# Nanobody variants against a DUF5615 domain-containing protein

The target is a DUF5615 domain-containing protein.

Target sequence: MSLAIYMDEHIHSAITVGLRLRDIDVLTVQEDGRAGTPDTILLDRAMELGRVMFSQDQDFLIEAKRRQAEGINFFGVIFARQSRVSIGDCIRDLEIIAKLGEQEEFANRVQYLPL

Starting nanobody, numbered sequentially along the chain: ELQLVESGGGLVQAGGSLTVSCAASGFTFSGYPMGWSRQAPGKERELVAAIFPSGLTLFADTVKGRFTISRDNAKNTLYLQMNSLKPEDTAMYYCAKVSSRRSTRFDYWGQGTQVTVSG

A model of the two together, with the target as the first chain:
């Protein structure tokens, strides 16, 4: 069973399309009707949906690290700095994570791309 | 009026090649991600290739390395070059368009062109 992913609002659509072309279960914040929602609420929403968050927004990184320090649970964040990780690298690495990763490996954790 | 008209399908022997094309009108063709979907008898429609305004191309694993997608923005035409065809590639092939430039769902398609691979 592949790991399901929640895609941050501003992720380039090619990443989402590329993952779906590889049969990976992805849902975008926009499709979920949560456009413009604060990061803290979106991390809770991802946990409710059983999805690992994928983002290029440093605000998610900051919130995830705050939760780690304070012992607050979240379902996991995969982070890629847009200036350093290409669309193709994101698709490649997210496919590896989704097909080979287990949710427990990502719980309360930030995974940086590239792998 | 938005129109997507596929053509170029036909019967082909396994291992052969075929190119299908799509004439697009009624929207700014160059500004939209475009793709090809296919539907085999008794199967769900599946996207197999996409091309973005930047020129980035993406492929389903089942066709990667065998299919090439391209677009000619001057002619408003989308192409799918299919090589090393297999019987399992037999399907109705649809030119597909996203509903908006940032959408990730290919919700609009034409009437399709049949590709049949024997052999």
């Amino acid at each position: 069973m592949s790991l399901a992913i929640y895609m941050d609002e501003h992720i380039h659509s090619a990443i989402t399309v590329g993952l779906r072309l590889r049969d990976i279960d992805v849902l975008t914040v926009q499709e979920d009707g949560r456009a413009g929602t604060p990061d803290t609420i979106l991390l809770d929403r991802a946990m409710e949906l059983g999805r690992v968050m994928f983002s290029q927004d440093q605000d998610f990184l900051i919130e995830a690290k705050r939760r780690q320090a304070e012992g607050i649970n979240f379902f996991g964040v995969i982070f890629a700095r847009q200036s350093r990780v290409s669309i193709g690298d994101c698709i490649r690495d997210l496919e590896i994570i989704a097909k080979l990763g287990e949710q427990e490996e990502f719980a309360n954790r930030v995974q940086y791309l590239p792998l | 009026e938005l129109q997507l008209v596929e053509s170029g399908g036909g019967l082909v022997q396994a291992g052969g090649s075929l190119t299908v094309s799509c004439a697009a009108s009624g929207f700014t063709f160059s500004g939209y991600p475009m793709g090809w979907s296919r539907q085999a008898p008794g199967k769900e429609r599946e996207l197999v290739a996409a091309i973005f305004p930047s020129g980035l191309t993406l492929f389903a694993d089942t066709v990667k390395g065998r299919f090439t997608i391209s677009r000619d923005n001057a002619k408003n035409t989308l192409y799918l070059q299919m090589n090393s065809l297999k019987p399992e590639d037999t399907a109705m092939y649809y030119c597909a368009k996203v509903s908006s430039r940032r959408s990730t769902r290919f919700d609009y398609w034409g009437q399709g062109t049949q590709v049949t691979v024997s052999g």

All structures and outcomes here come from a computational model of the interface, not from measurement.

## R105Y

The first candidate changes the binder's Arg105, in CDR3, which lies against target Glu31 and forms a salt bridge with it, despite the nearby positive charge of target Arg20. Basically, R105Y pushes predicted binding downward, so we keep the starting design. The variant cannot be placed reliably, but losing the salt bridge probably costs more than is gained by relieving the repulsion.

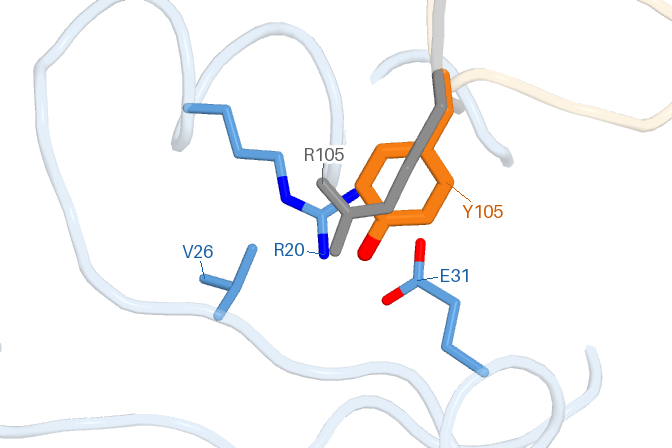
R105Y is laid onto the earlier pose, with the old side chain gray, the new one orange and target Arg20, Val26 and Glu31 blue. Here and below, any dashes link polar atoms that lie close in one sampled model; some don't hold up in repeat predictions, and the text doesn't count them.

## F106R

Next along CDR3, Phe106 rests on target Val17. Predicted binding after F106R is weaker, and the change is dropped. No dependable complex emerges, though a charged side chain is presumably a poor partner for a hydrophobic valine.

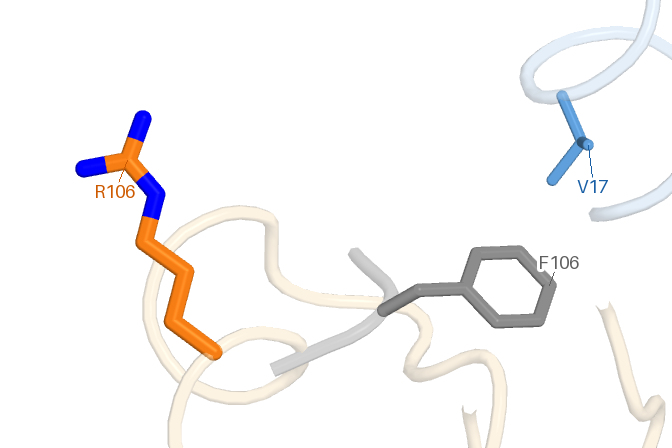
F106R is laid onto the earlier pose beside target Val17.

## F29I/R105E

Phe29, in CDR1, has no consistent target contact, while Arg105 pairs with target Glu31. With F29I/R105E, the binder is expected to hold the target less firmly, so the starting design stays. Its placement is uncertain. An acid facing Glu31 is a plausible cause, but this candidate cannot separate the two changes.

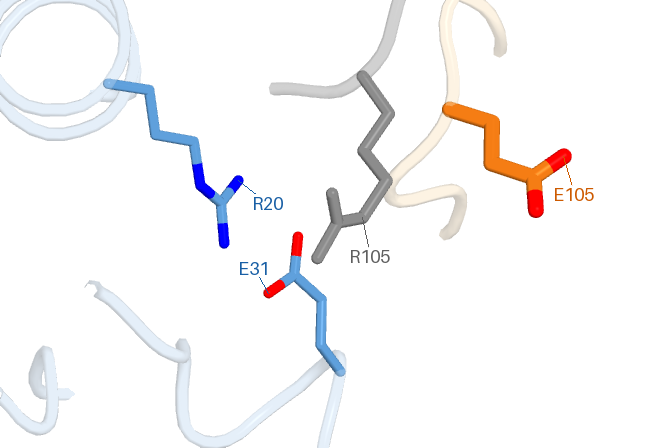
R105E is laid onto the earlier pose near target Arg20 and Glu31.

## L58D

Leu58, in CDR2, touches Ala14 and Ile91, both in target helices. L58D yields a binder predicted to grip the target far more firmly, and it becomes the best design so far.

Asp58 has different partners: it lies against target Leu21 and forms a salt bridge with target Arg22. That charge pair likely explains much of the gain. Leucine's contacts alone would suggest a purely hydrophobic position, so it pays to look at what else is within reach.

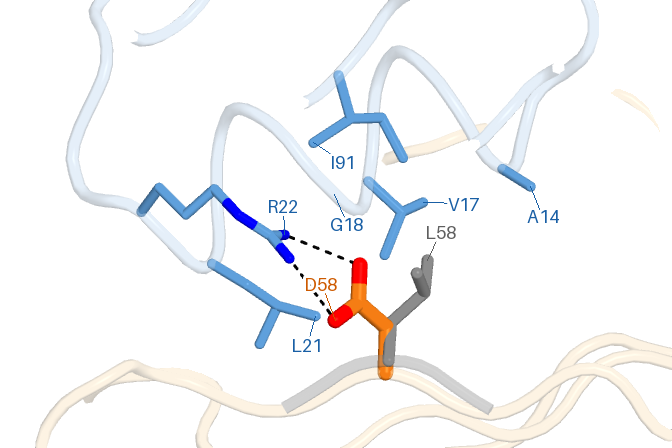
L58D is shown among target Ala14, Val17, Gly18, Leu21, Arg22 and Ile91.

## T104Y/R105Y

In the L58D design, CDR3's Thr104 nestles against target Ser13, Thr16 and Val17 and hydrogen-bonds to Arg20 and Glu31, with a backbone bond to Arg20 as well. Binder Arg105 still pairs with Glu31. In the model, T104Y/R105Y appears to compromise binding severely, and neither change is kept. There is no trustworthy pose to inspect, but two large rings could crowd the helix and disrupt this polar network.

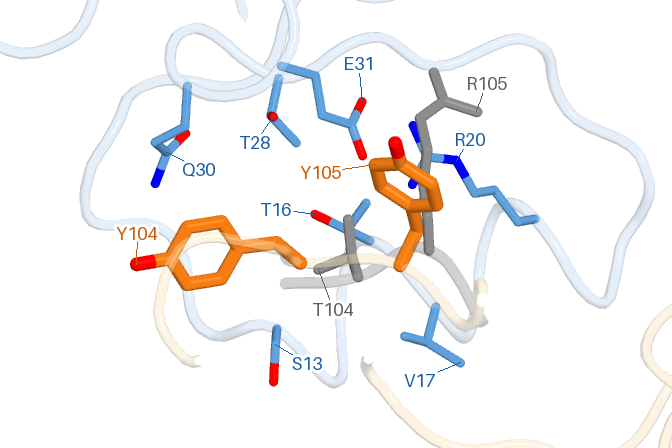
T104Y/R105Y is laid onto the earlier pose near target Ser13, Thr16, Val17, Arg20 and Glu31.

## T104D

Here only the binder's Thr104 changes, where it meets the target helix and bonds to Arg20 and Glu31. T104D pushes predicted binding sharply downward and is discarded. The model finds no convincing placement. Aspartate might suit Arg20, but it would also put a negative charge beside Glu31, in a spot probably sheltered from water.

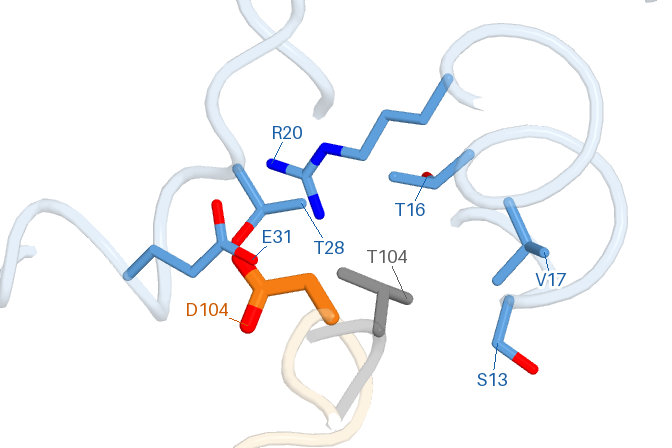
T104D is laid onto the earlier pose among target Ser13, Thr16, Val17, Arg20 and Glu31.

## F52V

Phe52, in CDR2, covers target Ser13, Ala14 and Val17. Modelled binding after F52V is much weaker, so phenylalanine stays. The new complex is too uncertain to read, but valine is probably too short to cover the same turn of helix.

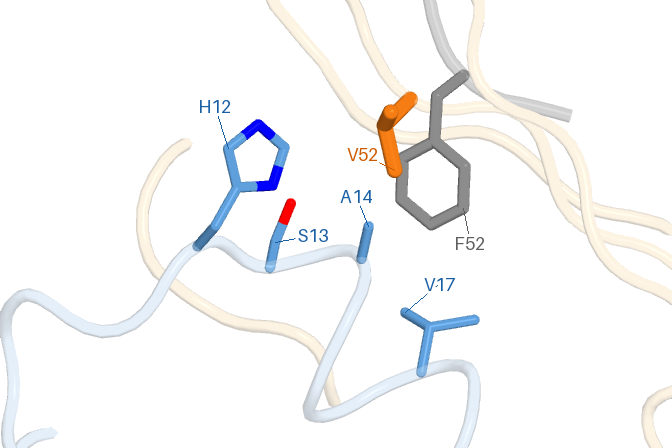
F52V is shown with target His12, Ser13, Ala14 and Val17.

## T104L

This candidate puts leucine in place of Thr104, the binder's hydrogen-bonding partner for target Arg20 and Glu31. With T104L, the binder is predicted to hold the target far less firmly, and we set it aside. No reliable pose results. Leucine is bulkier and has no hydroxyl, which, taken with the tyrosine and aspartate variants, suggests a need for something small, polar and uncharged.

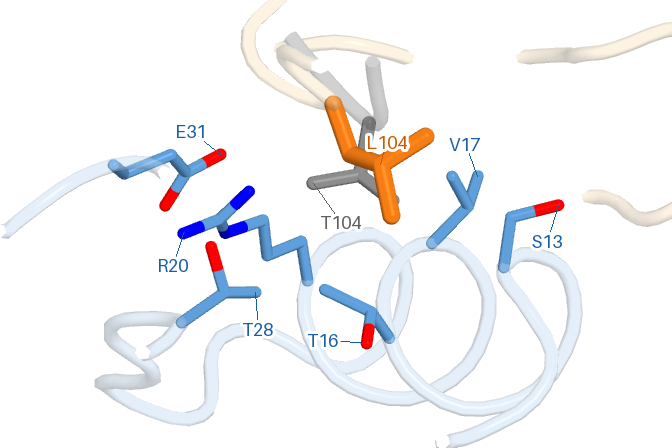
T104L is shown with target Ser13, Thr16, Val17, Arg20 and Glu31.

## F52I/F59I

Two CDR2 rings change together: Phe52, over target Ser13, Ala14 and Val17, and Phe59, which only grazes target Leu21. F52I/F59I yields a much looser predicted grip than the best design so far and is not carried forward. The binder's position is unresolved. F52V makes position 52 the likelier culprit, although F59I may contribute.

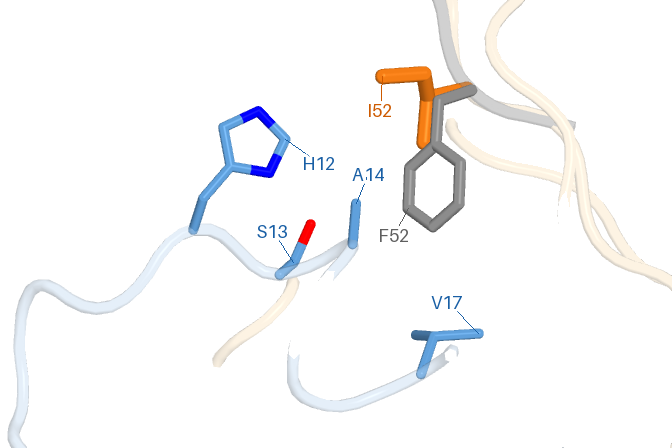
F52I is laid onto the earlier pose beside target His12, Ser13, Ala14 and Val17.

## F59L/R102F

The binder's Phe59 just brushes target Leu21, and Arg102, in CDR3, has no regular partner on the target. In the prediction, F59L/R102F appears to undermine binding badly, so both changes are dropped. The variant has no credible pose, and the old contacts do not explain so large a loss.

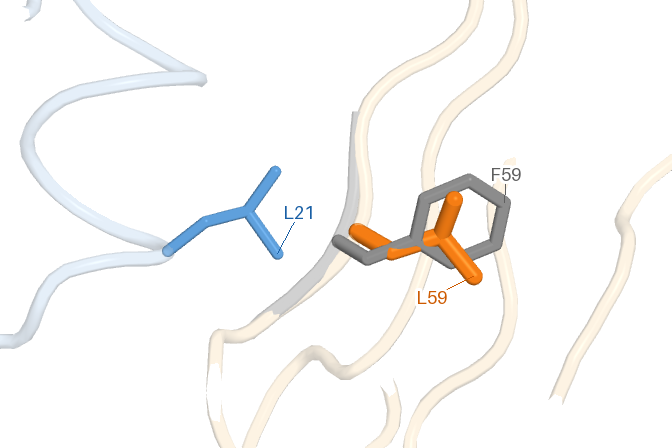
F59L is shown beside target Leu21.

## R105E

Now the charge at binder position 105 is reversed on its own, replacing the arginine that pairs with target Glu31. R105E lowers computed binding, and the L58D design remains ahead. The pose shifts, and Glu105 makes no lasting target contact. It does not pair with target Arg20, perhaps because Glu31 repels it.

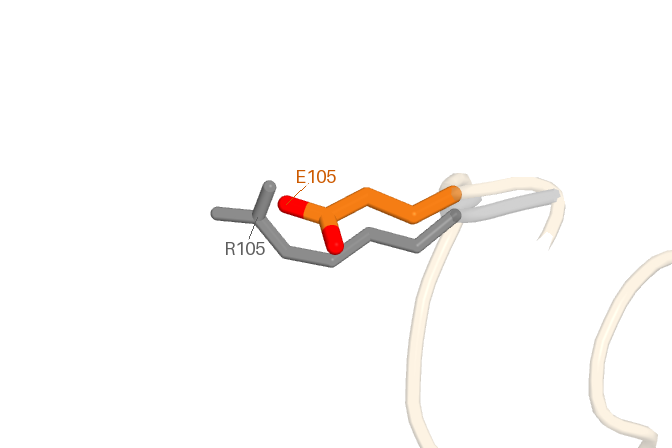
R105E is shown with the old binder laid onto the new pose and no target residue close enough to draw.

## R101P

Arg101 belongs to CDR3 but does not consistently touch the target. Predicted binding after R101P is stronger, making L58D/R101P the best design so far. Pro101 has no steady partner either, so contacts do not explain the gain. Proline restricts the backbone and may help hold the loop in a suitable shape.

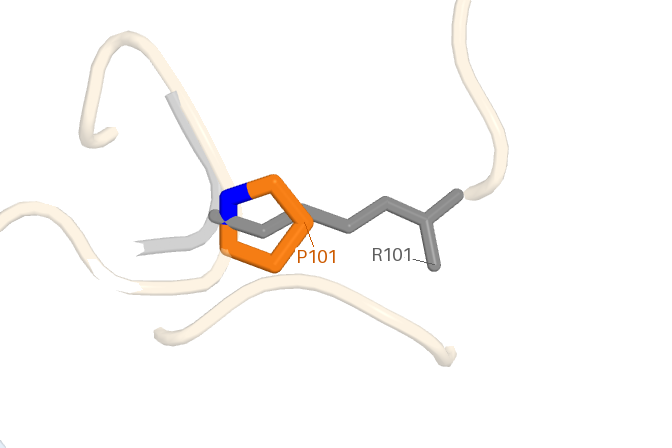
R101P is shown with no target residue close enough to draw.

## F52L

Leucine now replaces the binder's Phe52 over target Ser13, Ala14 and Val17. With F52L, the modelled hold on the target is far weaker, and the change is rejected. Again the placement is unreliable. Valine, isoleucine (in a double change) and leucine all fare poorly, so the broad, flat ring seems to matter beyond hydrophobicity alone.

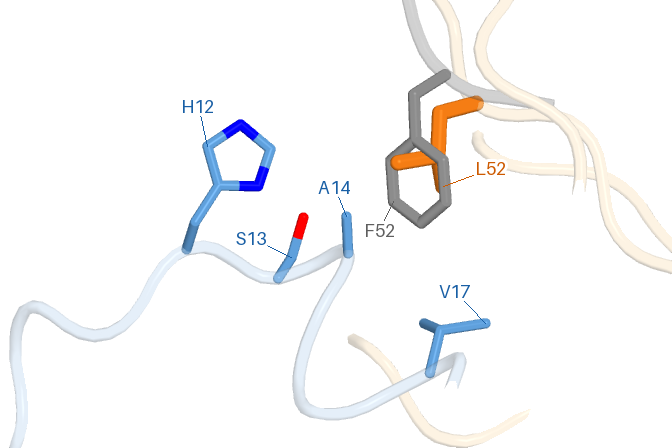
F52L is shown with target His12, Ser13, Ala14 and Val17.

## R105D

This candidate puts a shorter acid in place of the binder's Arg105, the salt-bridge partner of target Glu31. R105D yields a binder expected to grip less firmly than the best design so far, so arginine stays. The nanobody adopts a different pose, in which Asp105 has no stable target contact. As with tyrosine and glutamate, the lost charge pair is the simplest explanation.

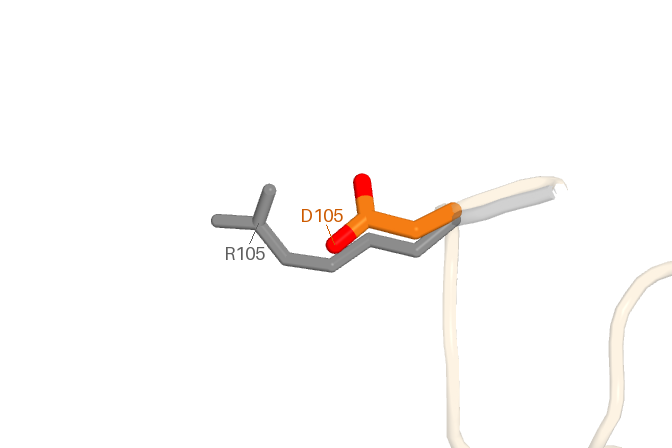
R105D is shown with the old binder laid onto the new pose and no target residue within drawing range.

## G31N

The binder's Gly31, in CDR1, makes no sustained contact with the target. In the model, G31N appears to be neutral, and it is not carried forward. Asn31 finds no partner either, suggesting room for a side chain but little for this one to do.

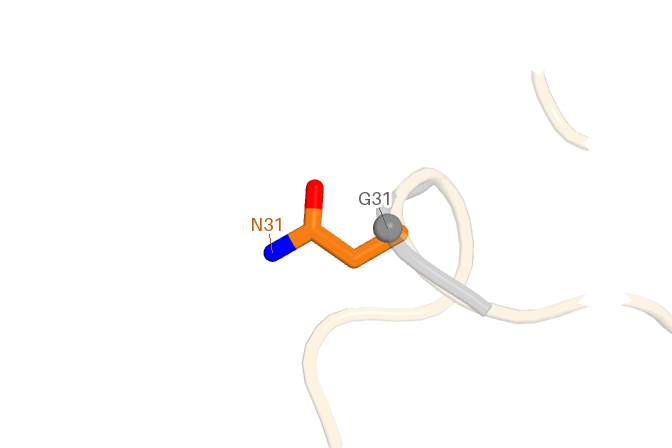
G31N is shown with no target residue near enough to include.

## F59Y/T104S

Binder Phe59 skims target Leu21, while Thr104 touches target Ser13, Thr16 and Val17 and hydrogen-bonds to Arg20 and Glu31. Basically, F59Y/T104S pushes predicted binding upward, and both changes join the best design so far.

Tyr59 still only skims Leu21. Ser104 keeps the hydrogen bonds and the contacts with Ser13 and Thr16 but loses Val17, and binder Arg105 retains its salt bridge to Glu31 without lying against it. Serine may offer the useful hydroxyl in an easier fit, but no new contact explains the gain, and neither change can be credited alone.

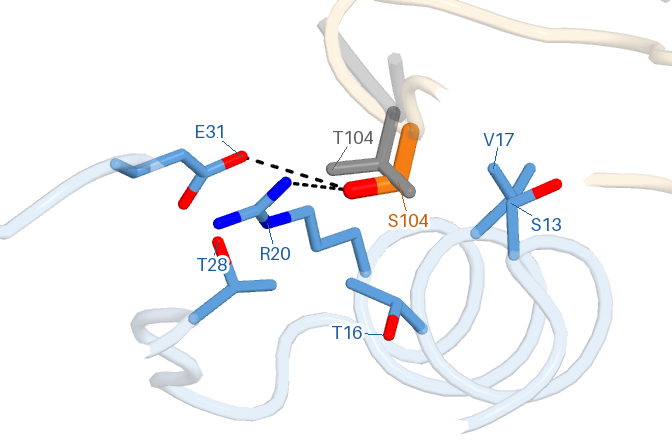
T104S is shown with target Ser13, Thr16, Val17, Arg20 and Glu31.

## Y59H

Histidine replaces the binder's Tyr59, which lightly touches target Leu21. Predicted binding after Y59H is about the same, so tyrosine stays. His59 makes the same marginal contact, suggesting that either ring serves here.

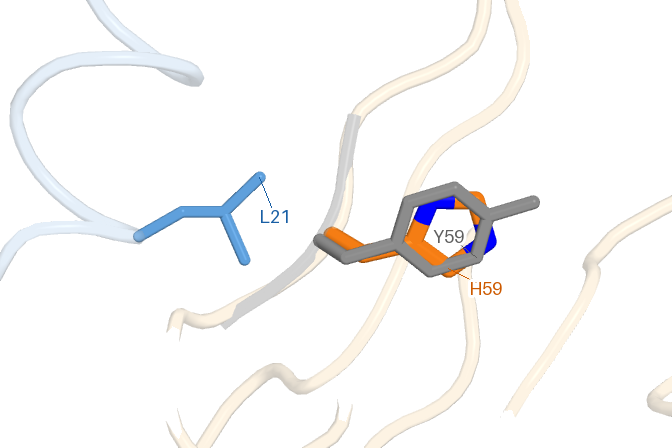
Y59H is shown beside target Leu21.

## L58D/F59Y/R101P/T104S

The best design overall carries these four changes. Its interface is modelled with confidence, and its predicted binding is far stronger than that of the start.

Final sequence: ELQLVESGGGLVQAGGSLTVSCAASGFTFSGYPMGWSRQAPGKERELVAAIFPSGLTDYADTVKGRFTISRDNAKNTLYLQMNSLKPEDTAMYYCAKVSSPRSSRFDYWGQGTQVTVSG

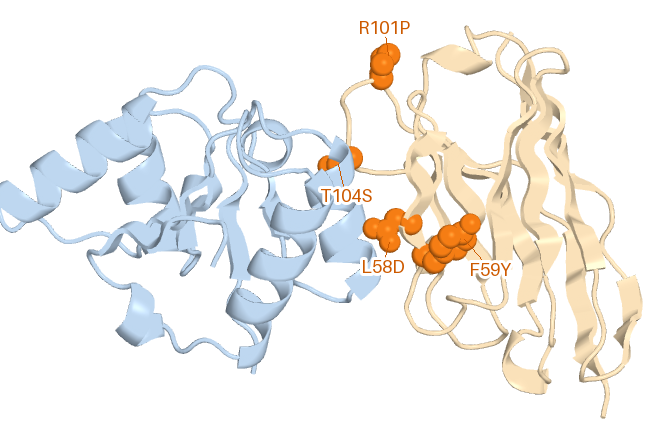
The final complex shows the target in pale blue, the binder in pale orange and the side chains changed from the start as orange spheres.

## What this target wants

The predictions favor a binder that covers the target helix from Ser13 to Arg22. Binder Phe52 and Phe106 meet target Val17, and framework Leu47 meets target Leu21. Position 52 seems to need its aromatic ring and position 106 a hydrophobic side chain.

Around that patch, the favored binder has aspartate at 58 for target Arg22, a small hydroxyl-bearing residue at 104 for target Arg20 and Glu31, and arginine at 105 for Glu31. Proline at 101 appears to help indirectly. Phenylalanine, tyrosine and histidine are all accommodated at 59, where aliphatic residues appear only in poorly ranked double changes.

The predictions argue against aliphatic replacements at binder position 52, bulk or negative charge at 104, acids or tyrosine at 105, and arginine at 106.